# Reading a helical minibinder against a RelE-family toxin

A tyrosine near the end of the target's chain marks this site, along with a neighbouring leucine and phenylalanines contributed by a strand and a loop. The target is a RelE-family toxin from a Parcubacteria toxin-antitoxin system, and the binder is a 75-residue helical protein. All structures and binding effects here are model predictions, not experimental findings.

Target sequence: MFMGYQYKTFFFGNVKEFINSLSLKDQEKVIGAATTLGNGEFRSVSVKQLKGELKELRVKRYRLIFFIHTNTICFIRIFIKKSQKTPKNEIELAEKIYKLYTNK

Starting binder: MRTIREFFEENDEDIIMFLKAFKKFINYLERKGLREEARELREFLEFALETASSREFRRKARVLERMFRDAKARQ

Replacements are always in the binder, and each design is built on and compared with the best design so far.

## The target's Leu100 and Glu17

What follows from K23A+E30R, when the binder's Lys23 rests against the target's Leu100 and Glu30 has no steady partner? Predicted binding is weaker, and the model cannot place the binder reliably. Alanine may lack the reach of lysine's hydrocarbon stem, but the two effects cannot be separated.

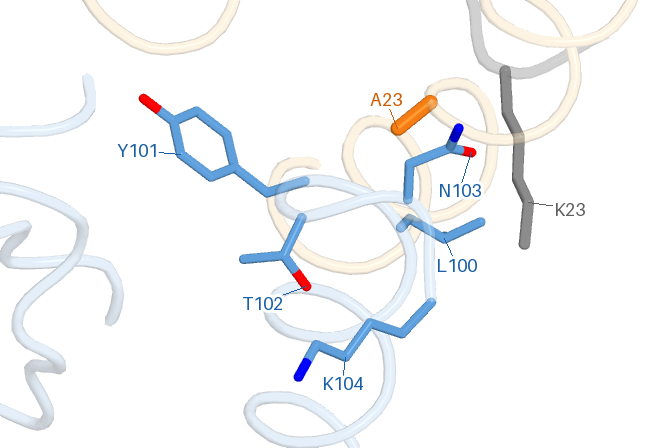
K23A near the target's Leu100, Tyr101 and Asn103, with the old side chain gray, the new one orange and target residues blue. In every panel, a dashed line is a polar contact in that particular model; the discussion ignores those that don't recur across predictions.

What about S54A, at a third-helix serine that hydrogen-bonds to the target's Glu17? It is predicted to be deleterious, leaving the binding mode uncertain. Alanine has no hydroxyl to offer the carboxylate, which probably explains the loss.

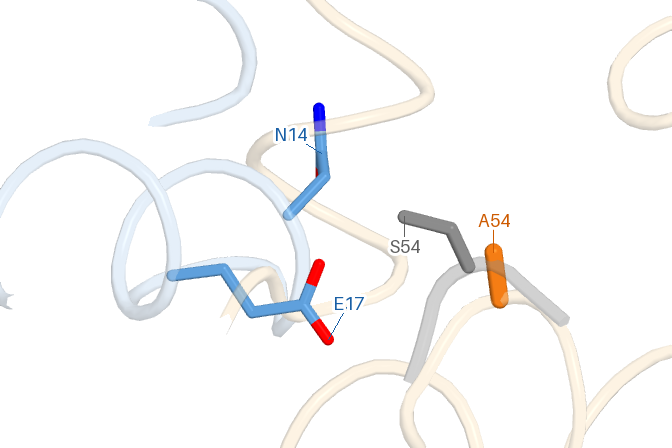
S54A beside the target's Asn14 and Glu17.

How does K23A+F68E fare, changing the lysine on the target's Leu100 and a phenylalanine with no lasting target contact? The modelled interaction gets weaker, with no dependable arrangement. K23A is again a suspect, though a charge at position 68 could also disturb the binder's fold.

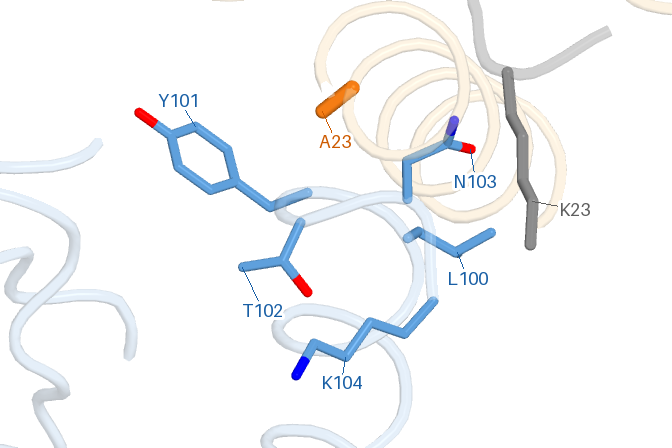
K23A near the target's Leu100 and Asn103.

Take I4K+L19W: what happens when Ile4, on the target's Phe18, changes together with Leu19, on its Ile97 and Leu100? The pair is expected to hurt, and the complex becomes ill-defined. Lysine puts charge at a hydrophobic contact and tryptophan may be too bulky, so either could be responsible.

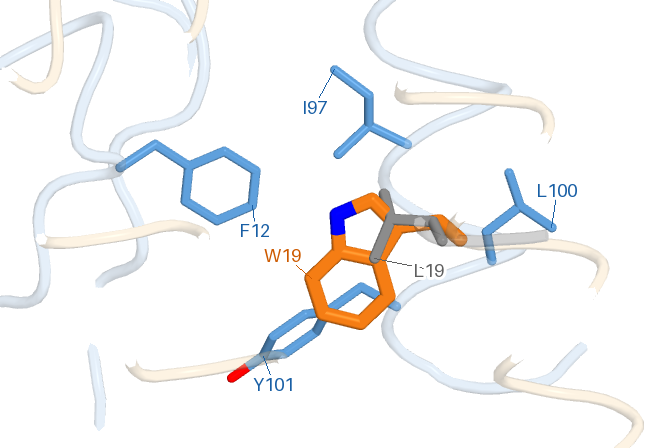
L19W among the target's Phe12, Ile97, Leu100 and Tyr101.

And K20D, at another lysine lying against the target's Leu100? This brings a predicted loss, without a trustworthy placement. In this setting, the short, charged aspartate may give up packing without finding a compensating partner.

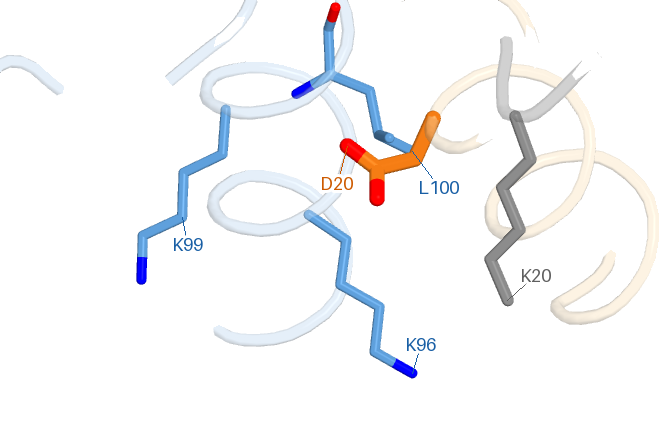
K20D near the target's Lys96, Lys99 and Leu100.

## Around the target's Phe10 to Phe18

What does S53R do in the binder's loop, where serine only grazes the target's Glu17? Predicted binding is weaker, and no clear docking emerges. Arginine could in principle pair with glutamate, but its size may not suit this loop.

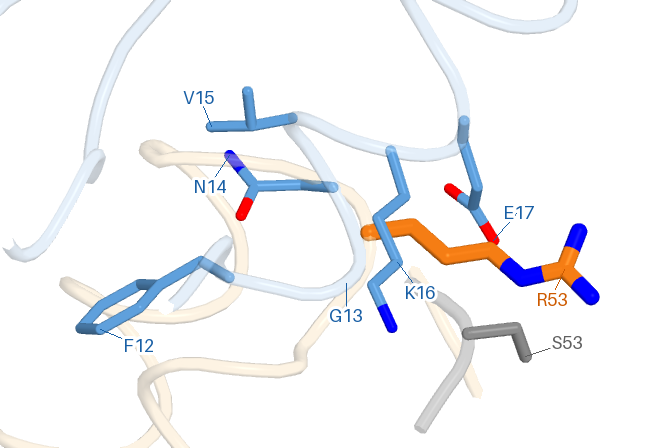
S53R beside the target's Asn14, Lys16 and Glu17.

What comes of N11F, given that Asn11 just brushes the target's Asn14? It is predicted to be neutral and is not kept. The new ring lies against the target's Gly13, Asn14 and Glu17. The binder's Glu46 gains a salt bridge to the target's Lys8 and contact with its Phe10, while the binder's Arg5 is no longer near the like-charged Lys82. These apparent improvements do not explain the unchanged result.

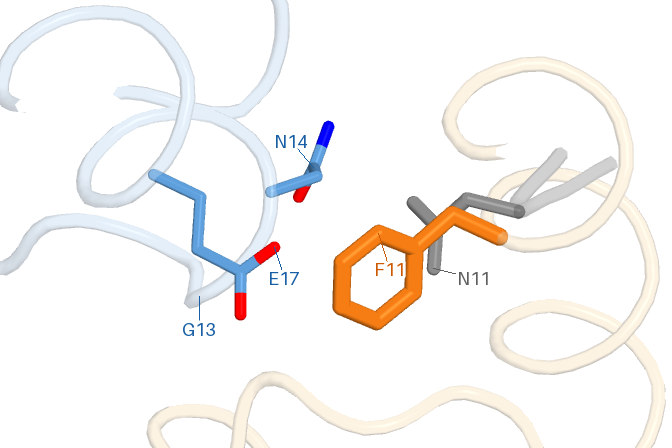
N11F with the target's Gly13, Asn14 and Glu17.

Now consider F7Q+F8M+L19I. Phe7 touches the target's Glu17, Phe8 its Asn14, Glu17 and Phe18, and Leu19 its Ile97 and Leu100; what is the result? The modelled interaction gets weaker and the binder's position is unresolved. Removing two rings and reshaping the leucine plausibly loosens the fit, though no single replacement can be blamed.

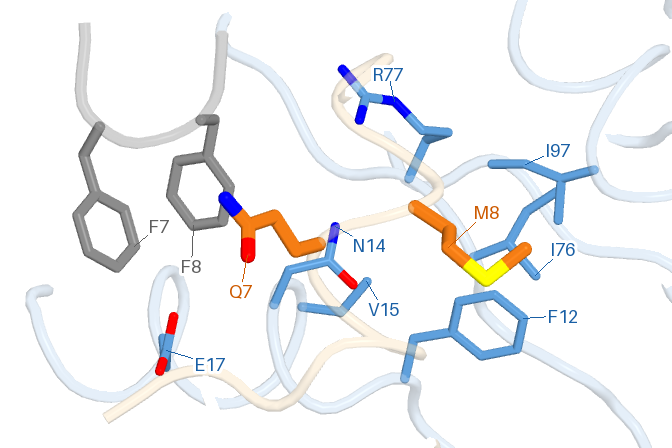
F7Q and F8M near the target's Phe12, Asn14 and Glu17.

How about R5L+E50R, where Arg5 sits near the target's like-charged Lys82, and Glu50 touches its Phe10 and forms a salt bridge with its Lys16? The combination is predicted to be deleterious, with no reliable complex. Any relief of repulsion at position 5 may be outweighed by new repulsion at position 50.

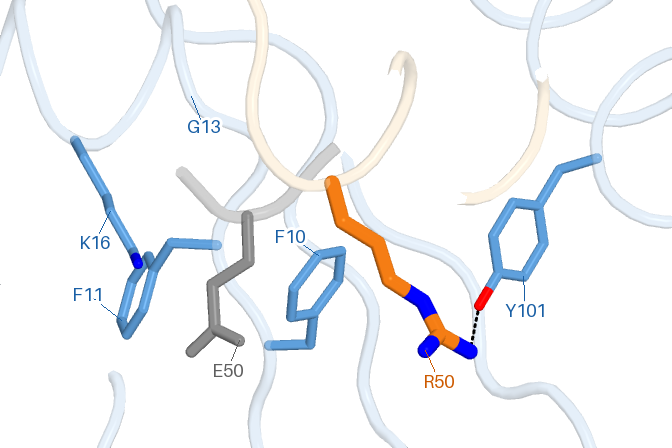
E50R near the target's Phe10, Lys16 and Tyr101.

What of L49Y+E50F? Besides that same glutamate, it replaces Leu49, which nestles among the target's Phe10, Phe12 and Tyr101 and makes a backbone hydrogen bond with its Gly13. This is expected to hurt, and the model settles on no convincing placement. Two rings may crowd an already aromatic patch, and phenylalanine cannot form the salt bridge.

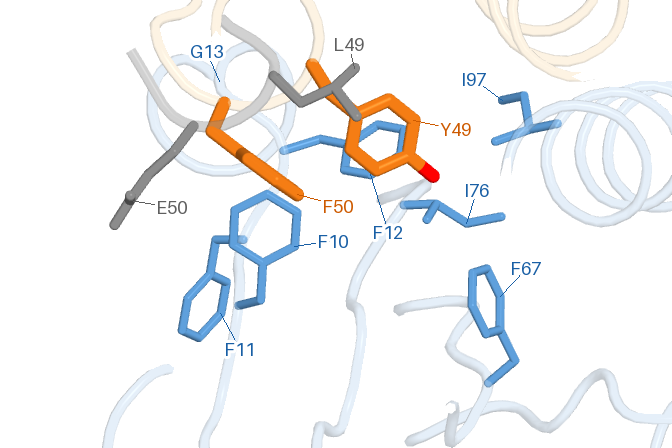
L49Y and E50F by the target's Phe10, Phe12 and Gly13.

## The binder's first helix and its neighbours

What does K23Y alone do to the binder's lysine on the target's Leu100? It produces a predicted loss and an uncertain complex. Since alanine, in paired designs, also fared poorly here, a long, flexible, positive side chain may suit this spot best.

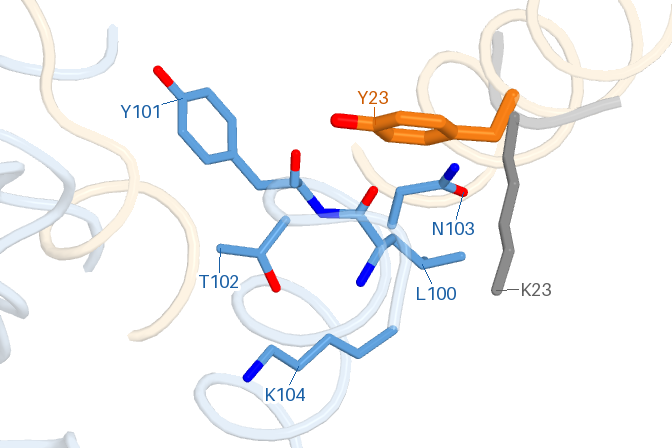
K23Y near the target's Leu100, Tyr101 and Asn103.

Where does I15L+I26F lead, with Ile15 only skimming the target's Phe12 and Asn14, and Ile26 lacking a steady contact? Predicted binding is stronger, and this becomes the best design so far. Leu15 settles against the target's Phe12 and Ile97, and Phe26 just reaches its Asn103, although the binder's Phe8 leaves Glu17 and Phe18. Leucine branches farther from the backbone and may fit the hydrophobic patch better, but neither replacement is tested alone.

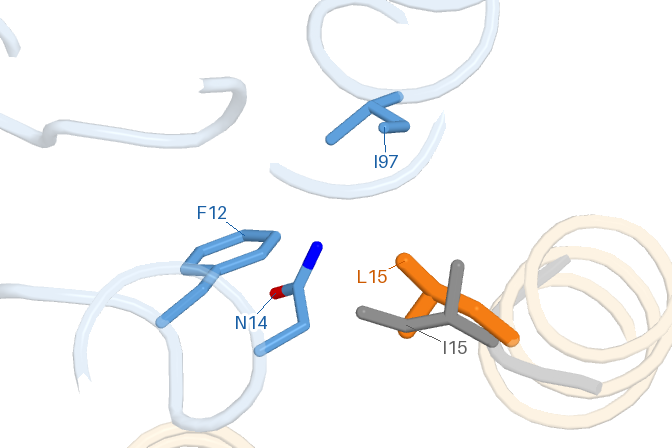
I15L with the target's Phe12, Asn14 and Ile97.

What happens with I16A+N27A+E50N? Ile16 lies on the target's Leu93, Lys96 and Leu100, Asn27 hydrogen-bonds to its Asn103, and Glu50 still meets its Phe10 and Lys16. The predicted loss is large, and no credible placement remains. Packing, a hydrogen bond and a charge pair are probably all sacrificed, in unknown proportions.

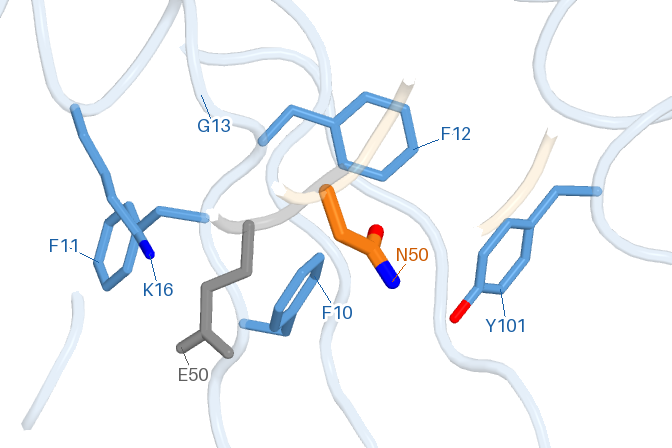
E50N near the target's Phe10, Lys16 and Tyr101.

What does K20D do with Leu15 and Phe26 in place, Lys20 still resting on the target's Leu100? The modelled interaction gets much stronger, and the replacement is carried forward. Asp20 forms a salt bridge with the target's Lys96 as the binder shifts. The binder's Phe8 regains the target's Glu17 and Phe18, and Ile4 reaches its Ser21; Asp12 and Ile16 leave the target's Leu93, and Leu15 leaves its Ile97. Since K20D brought a predicted loss earlier, the bridge probably depends on a placement that I15L+I26F makes accessible.

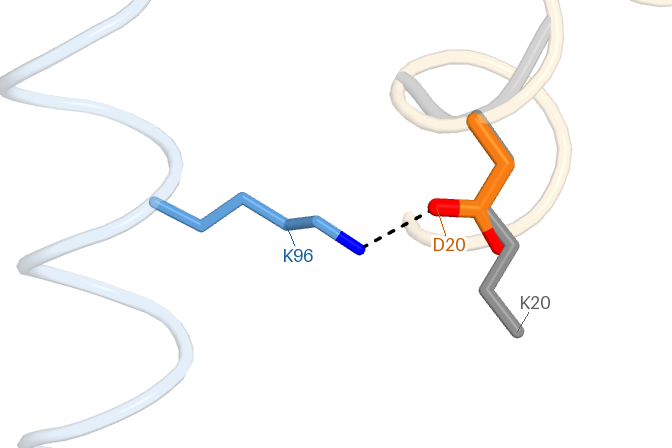
K20D with the target's Lys96.

## The binder's second helix and adjoining loop

What is the effect of T51K, at a threonine in only glancing contact with the target's Gly13? Predicted binding is much weaker, and the docking becomes unreliable. So light a contact does not explain this; lysine may fit poorly with its present neighbours near the helix end.

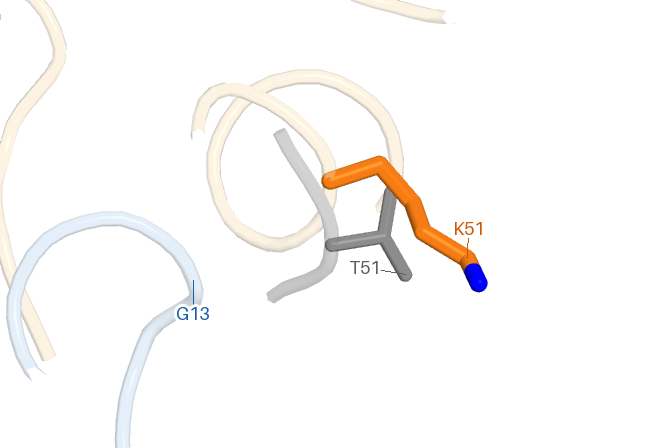
T51K near the target's Gly13.

And E46R, where the glutamate lies against the target's Tyr101? It is predicted to be beneficial and is kept. Arg46 preserves that packing and adds a hydrogen bond to the tyrosine's backbone, while the binder's Ile4 loses the target's Ser21. Arginine can donate a hydrogen bond to a backbone carbonyl, which glutamate normally cannot, and this likely accounts for the gain.

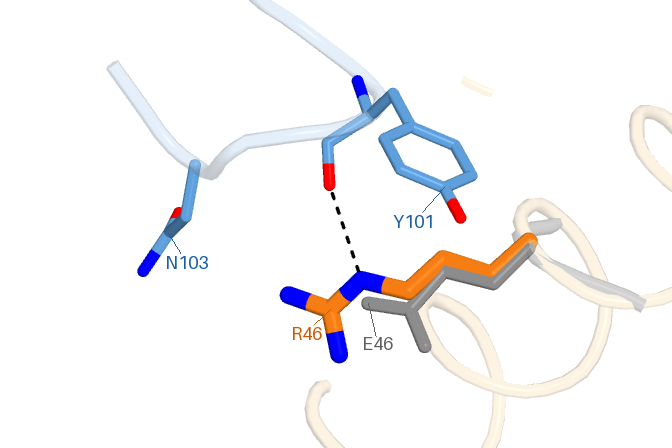
E46R with the target's Tyr101 and Asn103.

What then does R46I do, replacing the arginine that both touches and hydrogen-bonds to the target's Tyr101? It is expected to hurt greatly. Ile46 contacts the target's Leu100 and Tyr101 but lacks the hydrogen bond; the binder's Leu19 loses Leu100 and its Leu49 loses Tyr101. There are gains: the binder's Asp12 and Arg42 hydrogen-bond to the target's Asn89 and Tyr101 backbone, respectively, and Ile16 regains its Leu93. Still, all three residues tried at position 46 touch the tyrosine, so arginine's hydrogen bond seems to be what distinguishes it.

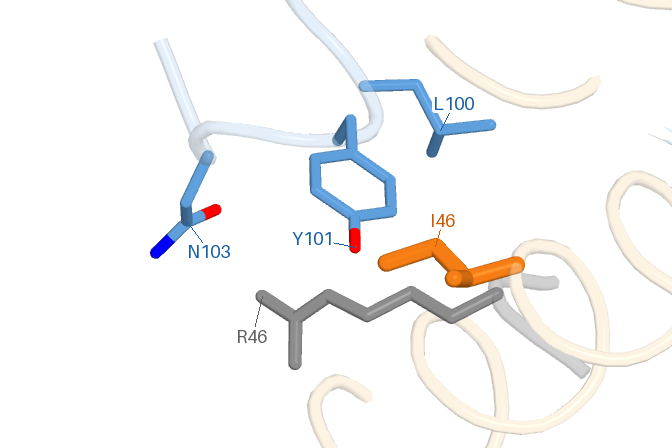
R46I with the target's Leu100, Tyr101 and Asn103.

How does R42Q+T51K+A52G turn out? Arg42 hydrogen-bonds to the target's Leu100 backbone and to Asn103, which it also lies against. Thr51 grazes the target's Gly13, and Ala52 shares a backbone hydrogen bond with its Asn14. The result is a predicted gain, and all three are kept. Gln42 bonds to the backbones of both Leu100 and Tyr101 and stays against Asn103. Lys51 brushes the target's Phe10, and Gly52 only skims its Gly13, Asn14 and Glu17. The binder's Lys23 touches Leu100 again, and Ser53 hydrogen-bonds to Glu17. Glycine's flexibility might accommodate the lysine that fared badly alone, but credit cannot be divided.

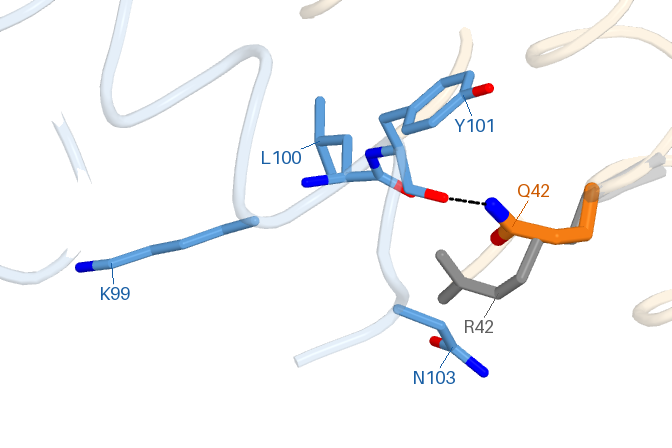
R42Q with the target's Leu100, Tyr101 and Asn103.

## What this target asks of a binder

The best design overall carries I15L+K20D+I26F+R42Q+E46R+T51K+A52G. Its predicted binding is much stronger than the starting binder's, and its interface is confidently modelled.

Final binder: MRTIREFFEENDEDLIMFLDAFKKFFNYLERKGLREEARELQEFLRFALEKGSSREFRRKARVLERMFRDAKARQ

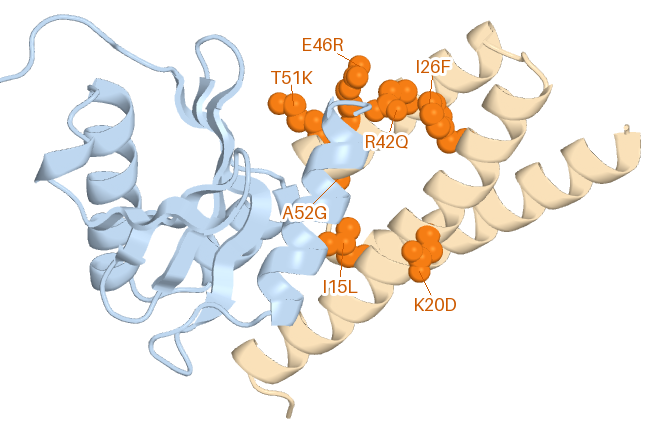
The whole final complex, with the target pale blue, the binder pale orange and side chains that differ from the start as orange spheres.

The predictions favor hydrophobic cover for the target's Leu93, Leu100, Phe12 and Tyr101, supplied by the binder's Leu15, Leu19, Phe22, Leu45 and Leu49 and the stem of Lys23, with Phe8 covering the target's Phe18. They also favor long hydrogen-bond donors, Arg46 and possibly Gln42, facing the backbone of the target's Leu100 and Tyr101.

Around this core, the modelled interface pairs the binder's Glu9, Asp12 and Asp20 with the target's Lys82, Arg77 and Lys96. The binder's Ser53 and Ser54 offer small hydroxyl side chains to the target's Glu17, and its Glu50 hydrogen-bonds to Tyr101.

The predictions argue against isoleucine at binder position 46, tyrosine at 23, arginine at 53 and alanine at 54. Less certainly, because those replacements came in groups, they discourage large rings at 19 and 49 and giving up Glu50. Asp20 and Lys51 each appear in both a predicted loss and a predicted gain, so they are favored only in the company of the other replacements that accompany them in the gains.